# Mutating an antibody Fv against TusA

The target is the sulfurtransferase TusA from Pseudomonadota.

Target sequence: MGAGLPYIRAMDGDHILDARGLRCPLPVLRARKALLALPPGAVLHVLADDPVAVVDLPHFCAEAGHDLLEQADQDRAQRYIIRRGPKAR

Starting Fv, numbered sequentially along each chain: VH: EVQLVQSGAEVKKPGSSVKVSCKASGGSSSGYDLSWVRQAPGQGLEWMGAIFPIDGDTNYAQKFQGRVTITADESTSTAYMELSSLRSEDTAVYYCAREGDIGVFLHYWGQGTLVTVSS VL: NFMLTQPHSVSESPGKTVTISCTRSSGSIRSKVVQWYQQRPGSAPTTVIYENDERPSGVPDRFSGSIDSSSNSASLTISGLKTEDEADYYCQSFEDDFNSPVFGGGTKLTVL

Backbone model:
């Protein structure tokens, strides 16, 4: 669980983590913490504007066994849609 | 191997404060939440709050908001929990505990620190 | 904002099976993962189940976890009960915002 994180709230069954303004390594570390509390199959949306996140978040998902369902531009940032895999890393 | 070693037992008077330390070794702990959990004699586990040491962000349980301060000193790999305005019901064993590497929430635990508040 | 309710105590004979319940008072038990801790007297807790039903390395397969949506509860089941299993057991989940863990009240398991 992430100390001091903006609260992540369920929205129509999905969870949202706003990581804009955070820089490497924080977006990945915050996503990892958010996914820790979620059961397999749950969906997390991550907003990030660190240029490195376009590399780091897909890499984290691959290494941790999560599914990166979507990566798209949103408001000078990117949104990552991540499905929690069967085994957390 | 990650190990958490806490400061020794303390005896305090009502109205005072206590500050318990938790030193991590055996790998970098700055990228993982460190929580403080207490347990009064014969009672259950009670989460007090946590810190994310890499950026210093804290989250406190509502019951302790205003009385607990959790800090971390990255140069010494040590976190601290300070509880103020102590009362006899604050007598408990205080644990620090860190997230695990693989989907386990509180995985690494300190040995516990007994704080006795004598009235 | 919710409680996890466990029985205060359970007891059973060696070799038998015991189940410890953990009922969530509001919101769905399925919304966040459940973790189970074992605590022997004088020791810090250790994890026996995480992610509802996974075992950490070193935990015997006679420990299992499950979720029941209809009763809004989680369960820890210990089969082939041994005297060394005598301990306090806590369930734990997270508030819907996932920032705050919630512990159950604990269950004392006696092996007779």
């Amino acid at each position: 669980m992430g100390a001091g994180l903006p609260y992540i709230r369920a929205m129509d069954g999905d969870h949202i983590l706003d990581a804009r303004g955070l820089r490497c390594p924080l977006p990945v570390l915050r996503a990892r913490k958010a996914l820790l509390a979620l059961p397999p199959g749950a969906v997390l949306h991550v907003l990030a504007d660190d240029p490195v996140a376009v590399v780091d978040l897909p890499h984290f998902c691959a290494e941790a066994g999560h599914d990166l369902l979507e990566q798209a531009d949103q408001d000078r940032a990117q949104r990552y849609i991540i499905r929690r895999g069967p085994k957390a890393r | 191997e990650v190990q958490l070693v806490q400061s020794g037992a303390e005896v305090k008077k009502p109205g005072s404060s206590v500050k318990v330390s938790c030193k991590a070794s055996g790998g970098s702990s700055s990228g993982y939440d460190l929580s403080w959990v207490r347990q009064a004699p014969g009672q259950g586990l009670e989460w007090m709050g946590a810190i994310f040491p890499i950026d210093g962000d804290t989250n406190y349980a509502q019951k302790f908001q205003g009385r607990v301060t959790i800090t971390a000193d990255e140069s010494t790999s040590t976190a601290y929990m300070e509880l103020s305005s102590l009362r006899s019901e604050d007598t408990a064993v205080y644990y620090c505990a860190r997230e695990g590497d693989i989907g386990v929430f509180l995985h690494y635990w300190g040995q516990g620190t007994l704080v006795t508040v004598s009235s | 904002n919710f409680m996890l309710t466990q029985p205060h105590s359970v007891s059973e004979s060696p070799g038998k099976t015991v189940t410890i319940s953990c009922t969530r008072s509001s919101g769905s038990i399925r919304s966040k993962v459940v973790q189970w801790y074992q605590q022997r007297p004088g020791s810090a807790p250790t994890t026996v189940i995480y992610e509802n039903d996974e075992r950490p390395s070193g935990v015997p397969d006679r420990f299992s976890g499950s979720i029941d949506s209809s009763s809004n509860s989680a369960s820890l089941t210990i089969s082939g009960l041994k005297t060394e299993d005598e301990a306090d057991y806590y369930c734990q989940s997270f508030e819907d915002d996932f920032n705050s863990p919630v512990f159950g009240g604990g269950t004392k398991l006696t092996v007779l």

Every structure and effect on binding described here is computed, not measured.

## The CDR3 loops and CDR-L1

The first design mutates VH glutamate 99 to lysine, VH aspartate 101 to tyrosine and VL asparagine 99 to arginine. Predicted affinity falls sharply, and no reliable pose emerges. In the parent, meaning the best design so far, VH Glu99 forms a salt bridge with target Arg32, while the other two residues only graze TusA. Adding positive charge opposite a basic helix is probably unfavorable, though no single mutation can be blamed.

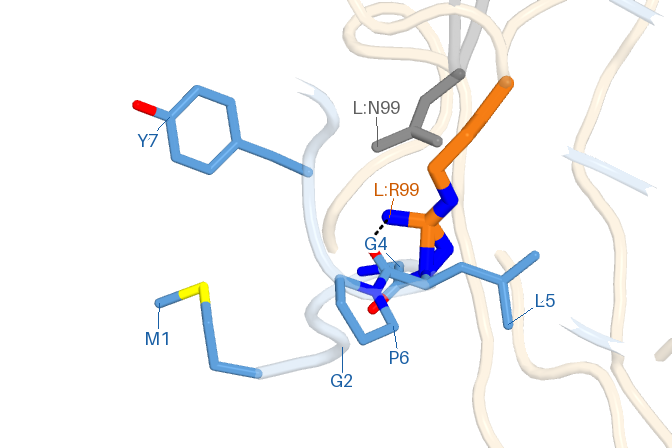
VL asparagine 99 (old, gray) to arginine (new, orange), with target residues including Pro6 and Tyr7 (blue). The close-ups each come from a single predicted structure, whose polar contacts are dashed; the text follows the consensus of the predictions, so the two can differ.

Mutating VH valine 104 to alanine in CDR-H3 leaves predicted affinity about the same. Valine's faint contact with target Leu36 disappears, as does the packing of VH Glu99 there, so neither seems to contribute much. The parent stays.

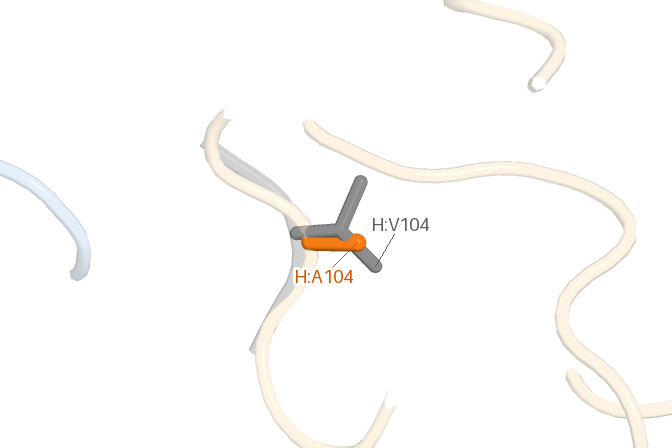
VH valine 104 to alanine, with no target residue close enough to draw.

The next design combines VH glycine 103 to leucine, VH phenylalanine 105 to leucine and, in CDR-L1, VL valine 33 to methionine. Predicted affinity falls. Both leucines merely brush target Leu36, while methionine keeps the backbone hydrogen bond to target Ala37 and extends the packing to Leu38 and Pro40. These contacts do not explain the loss.

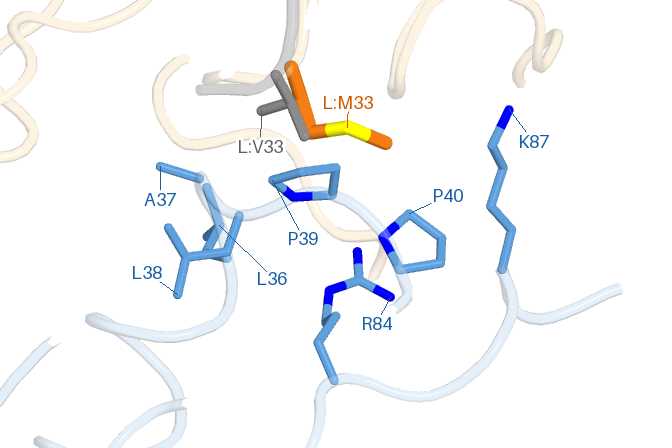
VL valine 33 to methionine, beside target Ala37, Leu38, Pro39 and Pro40.

## CDR-H2 and the basic helix

With VH phenylalanine 52 mutated to tryptophan, predicted affinity rises. Phenylalanine rests against target Leu29 and Arg30; the larger indole also reaches Lys33, plausibly covering more of the hydrocarbon stems of these basic side chains. The pose shifts, giving VH Glu99 a salt bridge to target Lys33 and bringing VL Phe98 against target His15 and Leu38. This design becomes the parent.

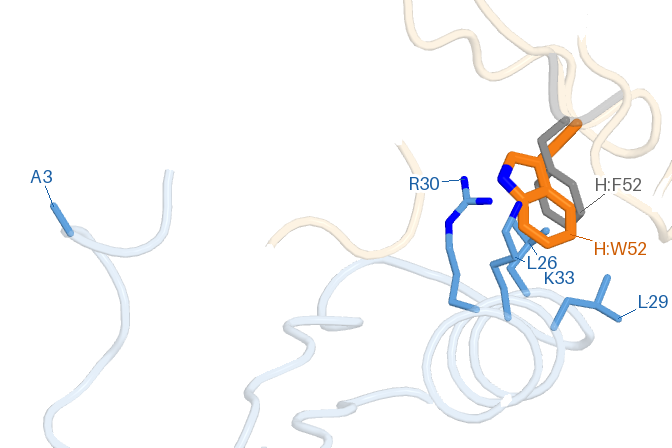
VH phenylalanine 52 to tryptophan, beside target Leu29, Arg30 and Lys33.

## Around target Leu36, Ala37 and Leu38

In CDR-L3, VL phenylalanine 94 to glutamine makes little difference to predicted affinity. Packing on target Ala37 gives way to glancing contacts with Lys33 and Ala37, and VH Asp55 loses its salt bridge to target Arg30. The ring appears dispensable, but the mutation is not kept.

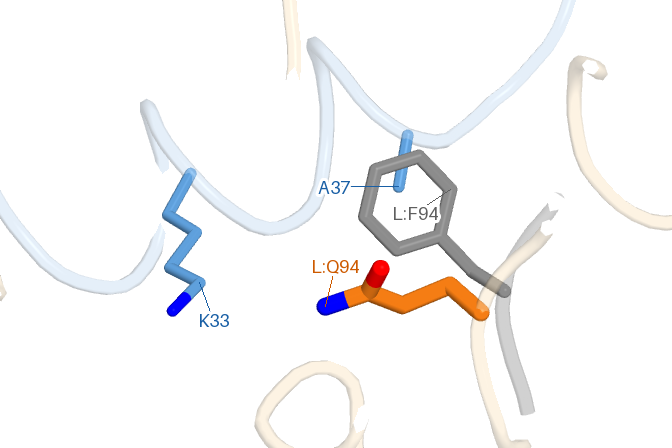
VL phenylalanine 94 to glutamine, beside target Lys33 and Ala37.

Mutating VL valine 33 to tyrosine makes predicted affinity fall steeply. Valine lies against target Ala37, Leu38 and Pro39, with its backbone hydrogen-bonded to that of Ala37. The mutant cannot be placed with confidence; a large ring may be hard to fit where two backbones come so close.

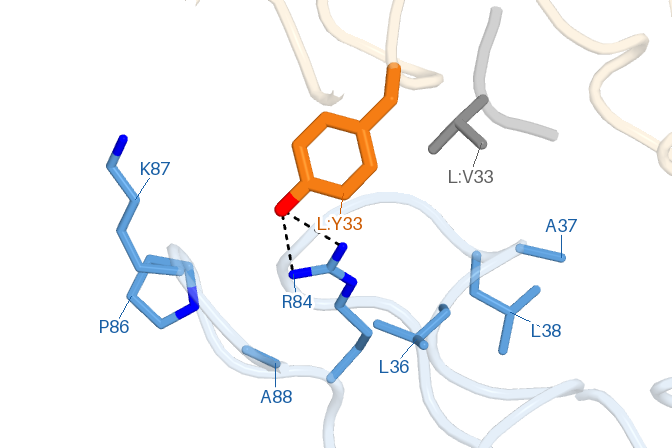
VL valine 33 to tyrosine, with target Leu36, Ala37, Leu38 and Arg84.

VH valine 104 to alanine returns on the tryptophan-bearing parent, and predicted affinity falls. Neither side chain touches TusA consistently, so the effect is presumably indirect. The pose moves, separating VL Phe98 from target His15 and VH Ile54 from target Leu29. A mutation that is neutral in one parent can be costly in another.

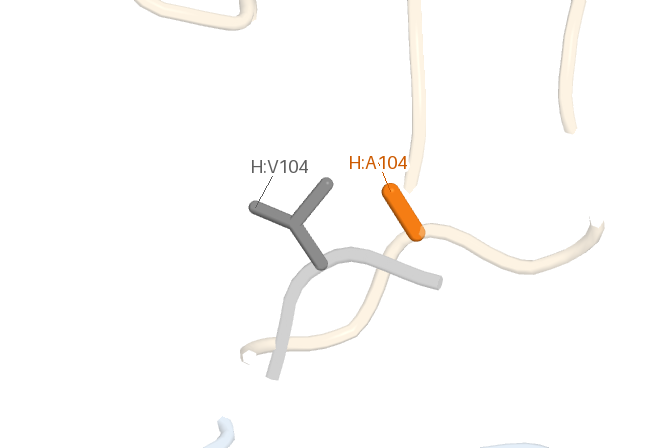
VH valine 104 to alanine, with no target residue within drawing range.

When VL phenylalanine 98 is mutated to asparagine in CDR-L3, predicted affinity falls a long way. The ring nestles among target His15, Ala34, Leu38 and Leu44, whereas asparagine finds no lasting contact and the pose changes. A small polar amide seems a poor match for this largely hydrophobic patch.

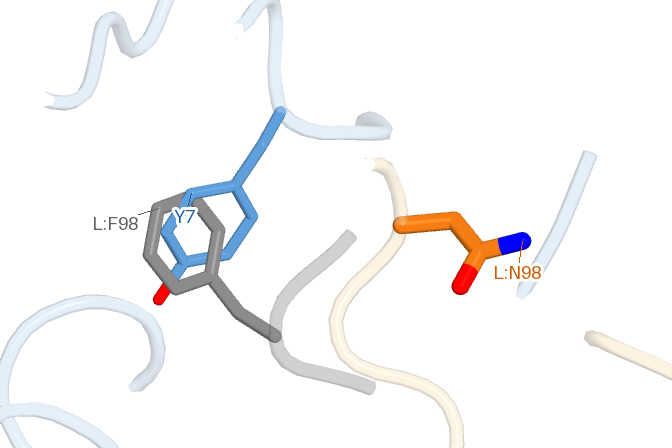
VL phenylalanine 98 to asparagine near target Tyr7, with the old binder laid onto the new pose.

Next comes VH glycine 103 to leucine alone, and predicted affinity falls heavily. Glycine just reaches target Leu36 and Ala88, and the mutant yields no dependable pose. CDR-H3 may need glycine's small size or backbone flexibility here.

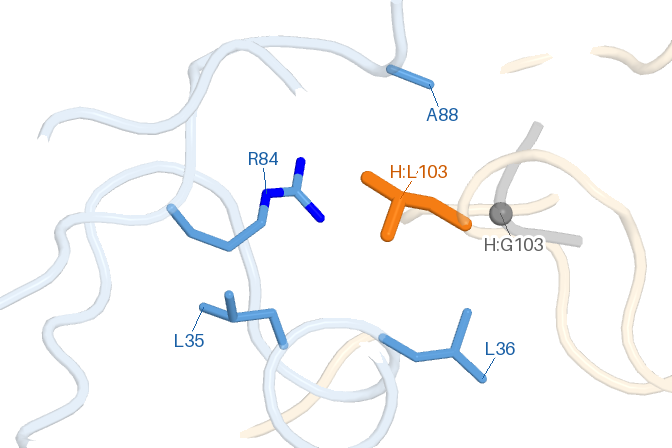
VH glycine 103 to leucine, with target Leu35, Leu36, Arg84 and Ala88.

## The VL loops and their VH neighbors

The following design mutates VL lysine 32 to tyrosine, VL phenylalanine 94 to glutamine and VL glutamate 95 to glycine. Predicted affinity rises. Where lysine leans on target Ala37 and Leu38, VL Tyr32 packs against target His15 and Leu38 and hydrogen-bonds to the histidine. VL Gln94 maintains contact with target Ala37, VL position 95 has no stable contact before or after, and VH Asp33 gains packing on target Lys33. A ring bearing a hydroxyl plausibly suits this partly polar surface, but the gain belongs to the set. All three mutations enter the parent.

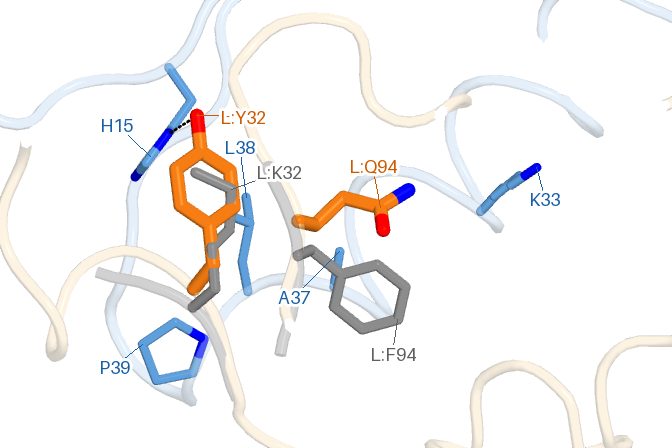
VL lysine 32 to tyrosine and VL phenylalanine 94 to glutamine, beside target His15, Ala37 and Leu38.

Combining VL valine 33 to tyrosine, VL glutamate 54 to aspartate and VL aspartate 97 to glycine leaves predicted affinity roughly level. Tyrosine retains valine's packing but loses the backbone hydrogen bond. In CDR-L2, VL Asp54 preserves a salt bridge to target Lys87, while VL Gly97 skims target residues 8 to 10. The pose shifts, and new VH contacts with target Ala3 and Gly4 may offset packing lost at Pro25, Arg32 and Lys33. The parent is retained.

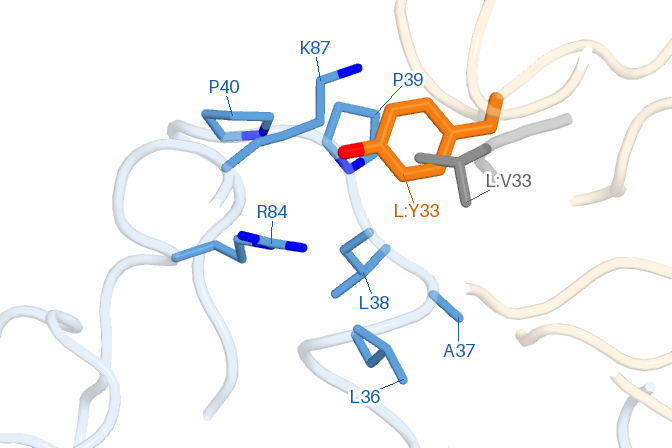
VL valine 33 to tyrosine, beside target Ala37, Leu38 and Pro39.

With VL valine 33 to tyrosine joined instead by VH valine 104 to alanine and VL aspartate 96 to threonine, predicted affinity falls. Tyrosine reaches target Lys87, VH Ala104 meets target Ala37, and the slight contact of VL position 96 moves from target Ile16 to His15. These apparently fail to compensate for again losing the backbone hydrogen bond and the VH packing on target Pro25, Arg32 and Lys33.

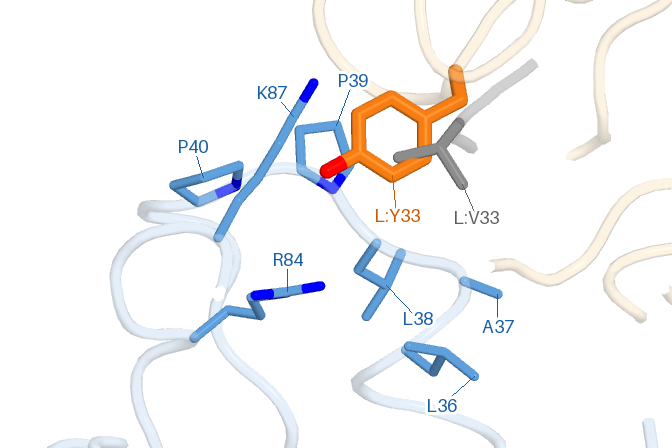
VL valine 33 to tyrosine, with target Ala37, Pro39 and Lys87.

Another design mutates VH tyrosine 32 to alanine, VH isoleucine 54 to valine and VL phenylalanine 98 to leucine. Here predicted affinity falls. Alanine gives up CDR-H1 packing on target Arg32, and valine touches target Leu29 instead of Pro25. VL Leu98 gains target Ile8 and Ala37 but loses Leu17 and Leu44. The smaller side chains probably cover the surface less well, though their effects cannot be separated.

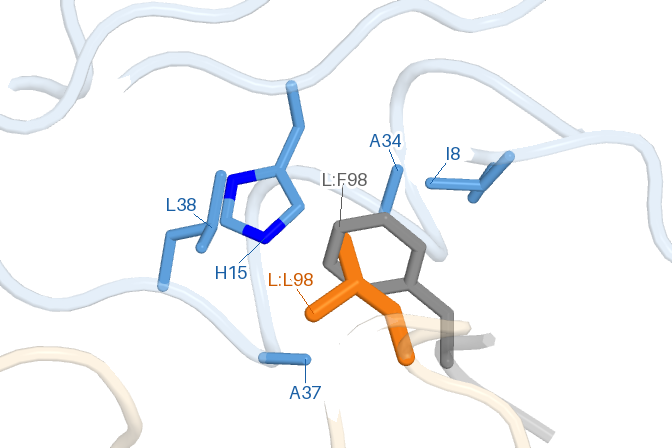
VL phenylalanine 98 to leucine near target His15, Ala34 and Leu38, with the old binder laid onto the new pose.

Reverting VH tryptophan 52 to phenylalanine, alongside VL tyrosine 32 to leucine and VL valine 33 to isoleucine, makes predicted affinity fall. In the altered pose, VH Phe52 holds only target Leu29, VL Leu32 has no persistent contact, and VL Ile33 lacks the hydrogen bond to target Ala37. Any of these losses could contribute.

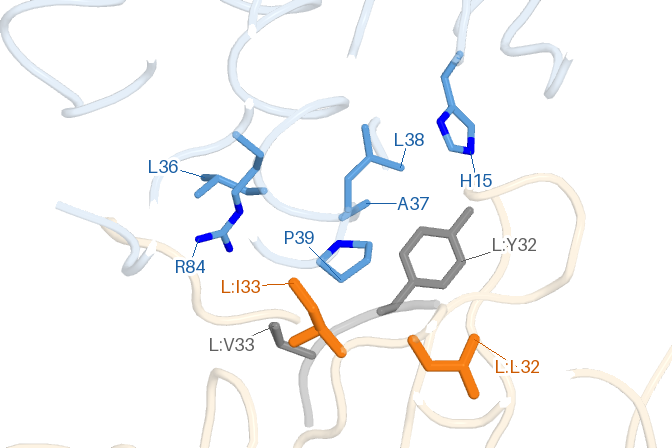
VL valine 33 to isoleucine and VL tyrosine 32 to leucine, with target His15, Ala37, Leu38 and Pro39.

VH glycine 31 to asparagine, VL tyrosine 32 to leucine and VL glutamine 94 to phenylalanine together leave predicted affinity essentially unchanged. VH Asn31 keeps the backbone hydrogen bond to target Arg32 and adds packing on Leu29. VL Leu32 trades target His15 and Leu38 for Ala37, which VL Phe94 also contacts. The tyrosine's hydrogen bond thus seems replaceable in this combination, but the parent stands.

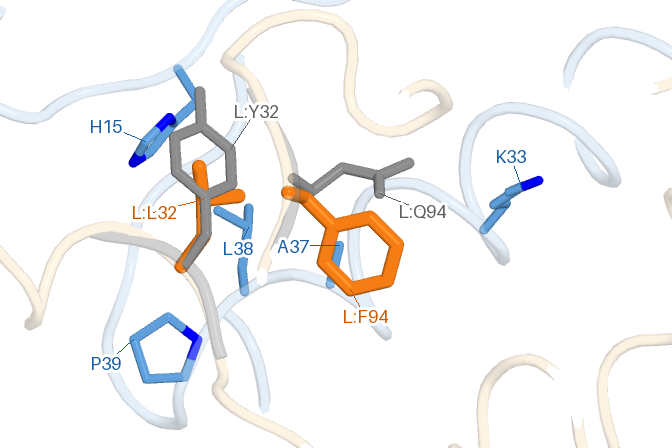
VL tyrosine 32 to leucine and VL glutamine 94 to phenylalanine, with target His15, Ala37 and Leu38.

When VL valine 33 to tyrosine is made alone on this parent, predicted affinity falls. The ring adds contact with target Lys87, but the pose shifts, the backbone bond to target Ala37 breaks, and VH loses packing on target Pro25, Arg32 and Lys33. Tyrosine alone therefore reproduces the losses seen in its two combinations, suggesting that its bulk displaces the Fv.

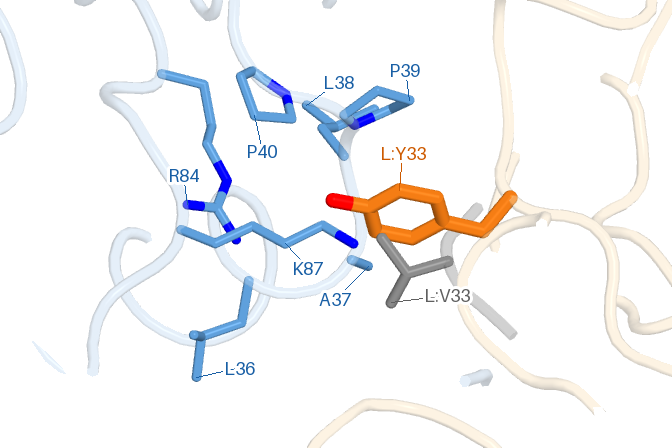
VL valine 33 to tyrosine, beside target Ala37, Leu38, Pro39 and Lys87.

## The whole interface

The best design carries VH Trp52 with VL Tyr32, Gln94 and Gly95. Its predicted affinity is far above that of the starting Fv, and its interface is modelled with moderate confidence.

Final sequence: VH: EVQLVQSGAEVKKPGSSVKVSCKASGGSSSGYDLSWVRQAPGQGLEWMGAIWPIDGDTNYAQKFQGRVTITADESTSTAYMELSSLRSEDTAVYYCAREGDIGVFLHYWGQGTLVTVSS VL: NFMLTQPHSVSESPGKTVTISCTRSSGSIRSYVVQWYQQRPGSAPTTVIYENDERPSGVPDRFSGSIDSSSNSASLTISGLKTEDEADYYCQSQGDDFNSPVFGGGTKLTVL

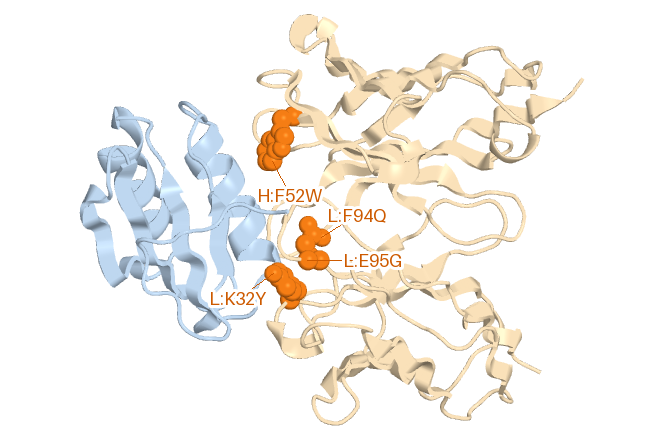
The final complex, with TusA pale blue, the Fv pale orange and side chains that differ from the start as orange spheres.

Along TusA's basic helix, the predictions favor aromatic and acidic side chains. Tryptophan at VH 52 spans target Leu29, Arg30 and Lys33, and VH Tyr32 lies against target Arg32. VH Asp33 and Glu99 pair with target Lys33, and VH Asp57 with target Arg30. Beyond the helix, VL Glu51 and Glu54 meet target Arg84 and Lys87, although none of these acids is tested alone.

Around target His15, Ala37 and Leu38, the predictions favor phenylalanine at VL 98 for the hydrophobic patch and a compact valine at VL 33 that preserves the backbone hydrogen bond. VL Tyr32, Gln94 and Gly95 are favored as a group, with position 94 also accepting phenylalanine.

The predictions argue against bulk at VH 103, tyrosine at VL 33, a small polar residue at VL 98, trimming VH Val104 once the tryptophan is present and, more tentatively, positive charge facing the helix. Extra contacts at one position are worth having only if the rest of the modelled interface does not pay more for them.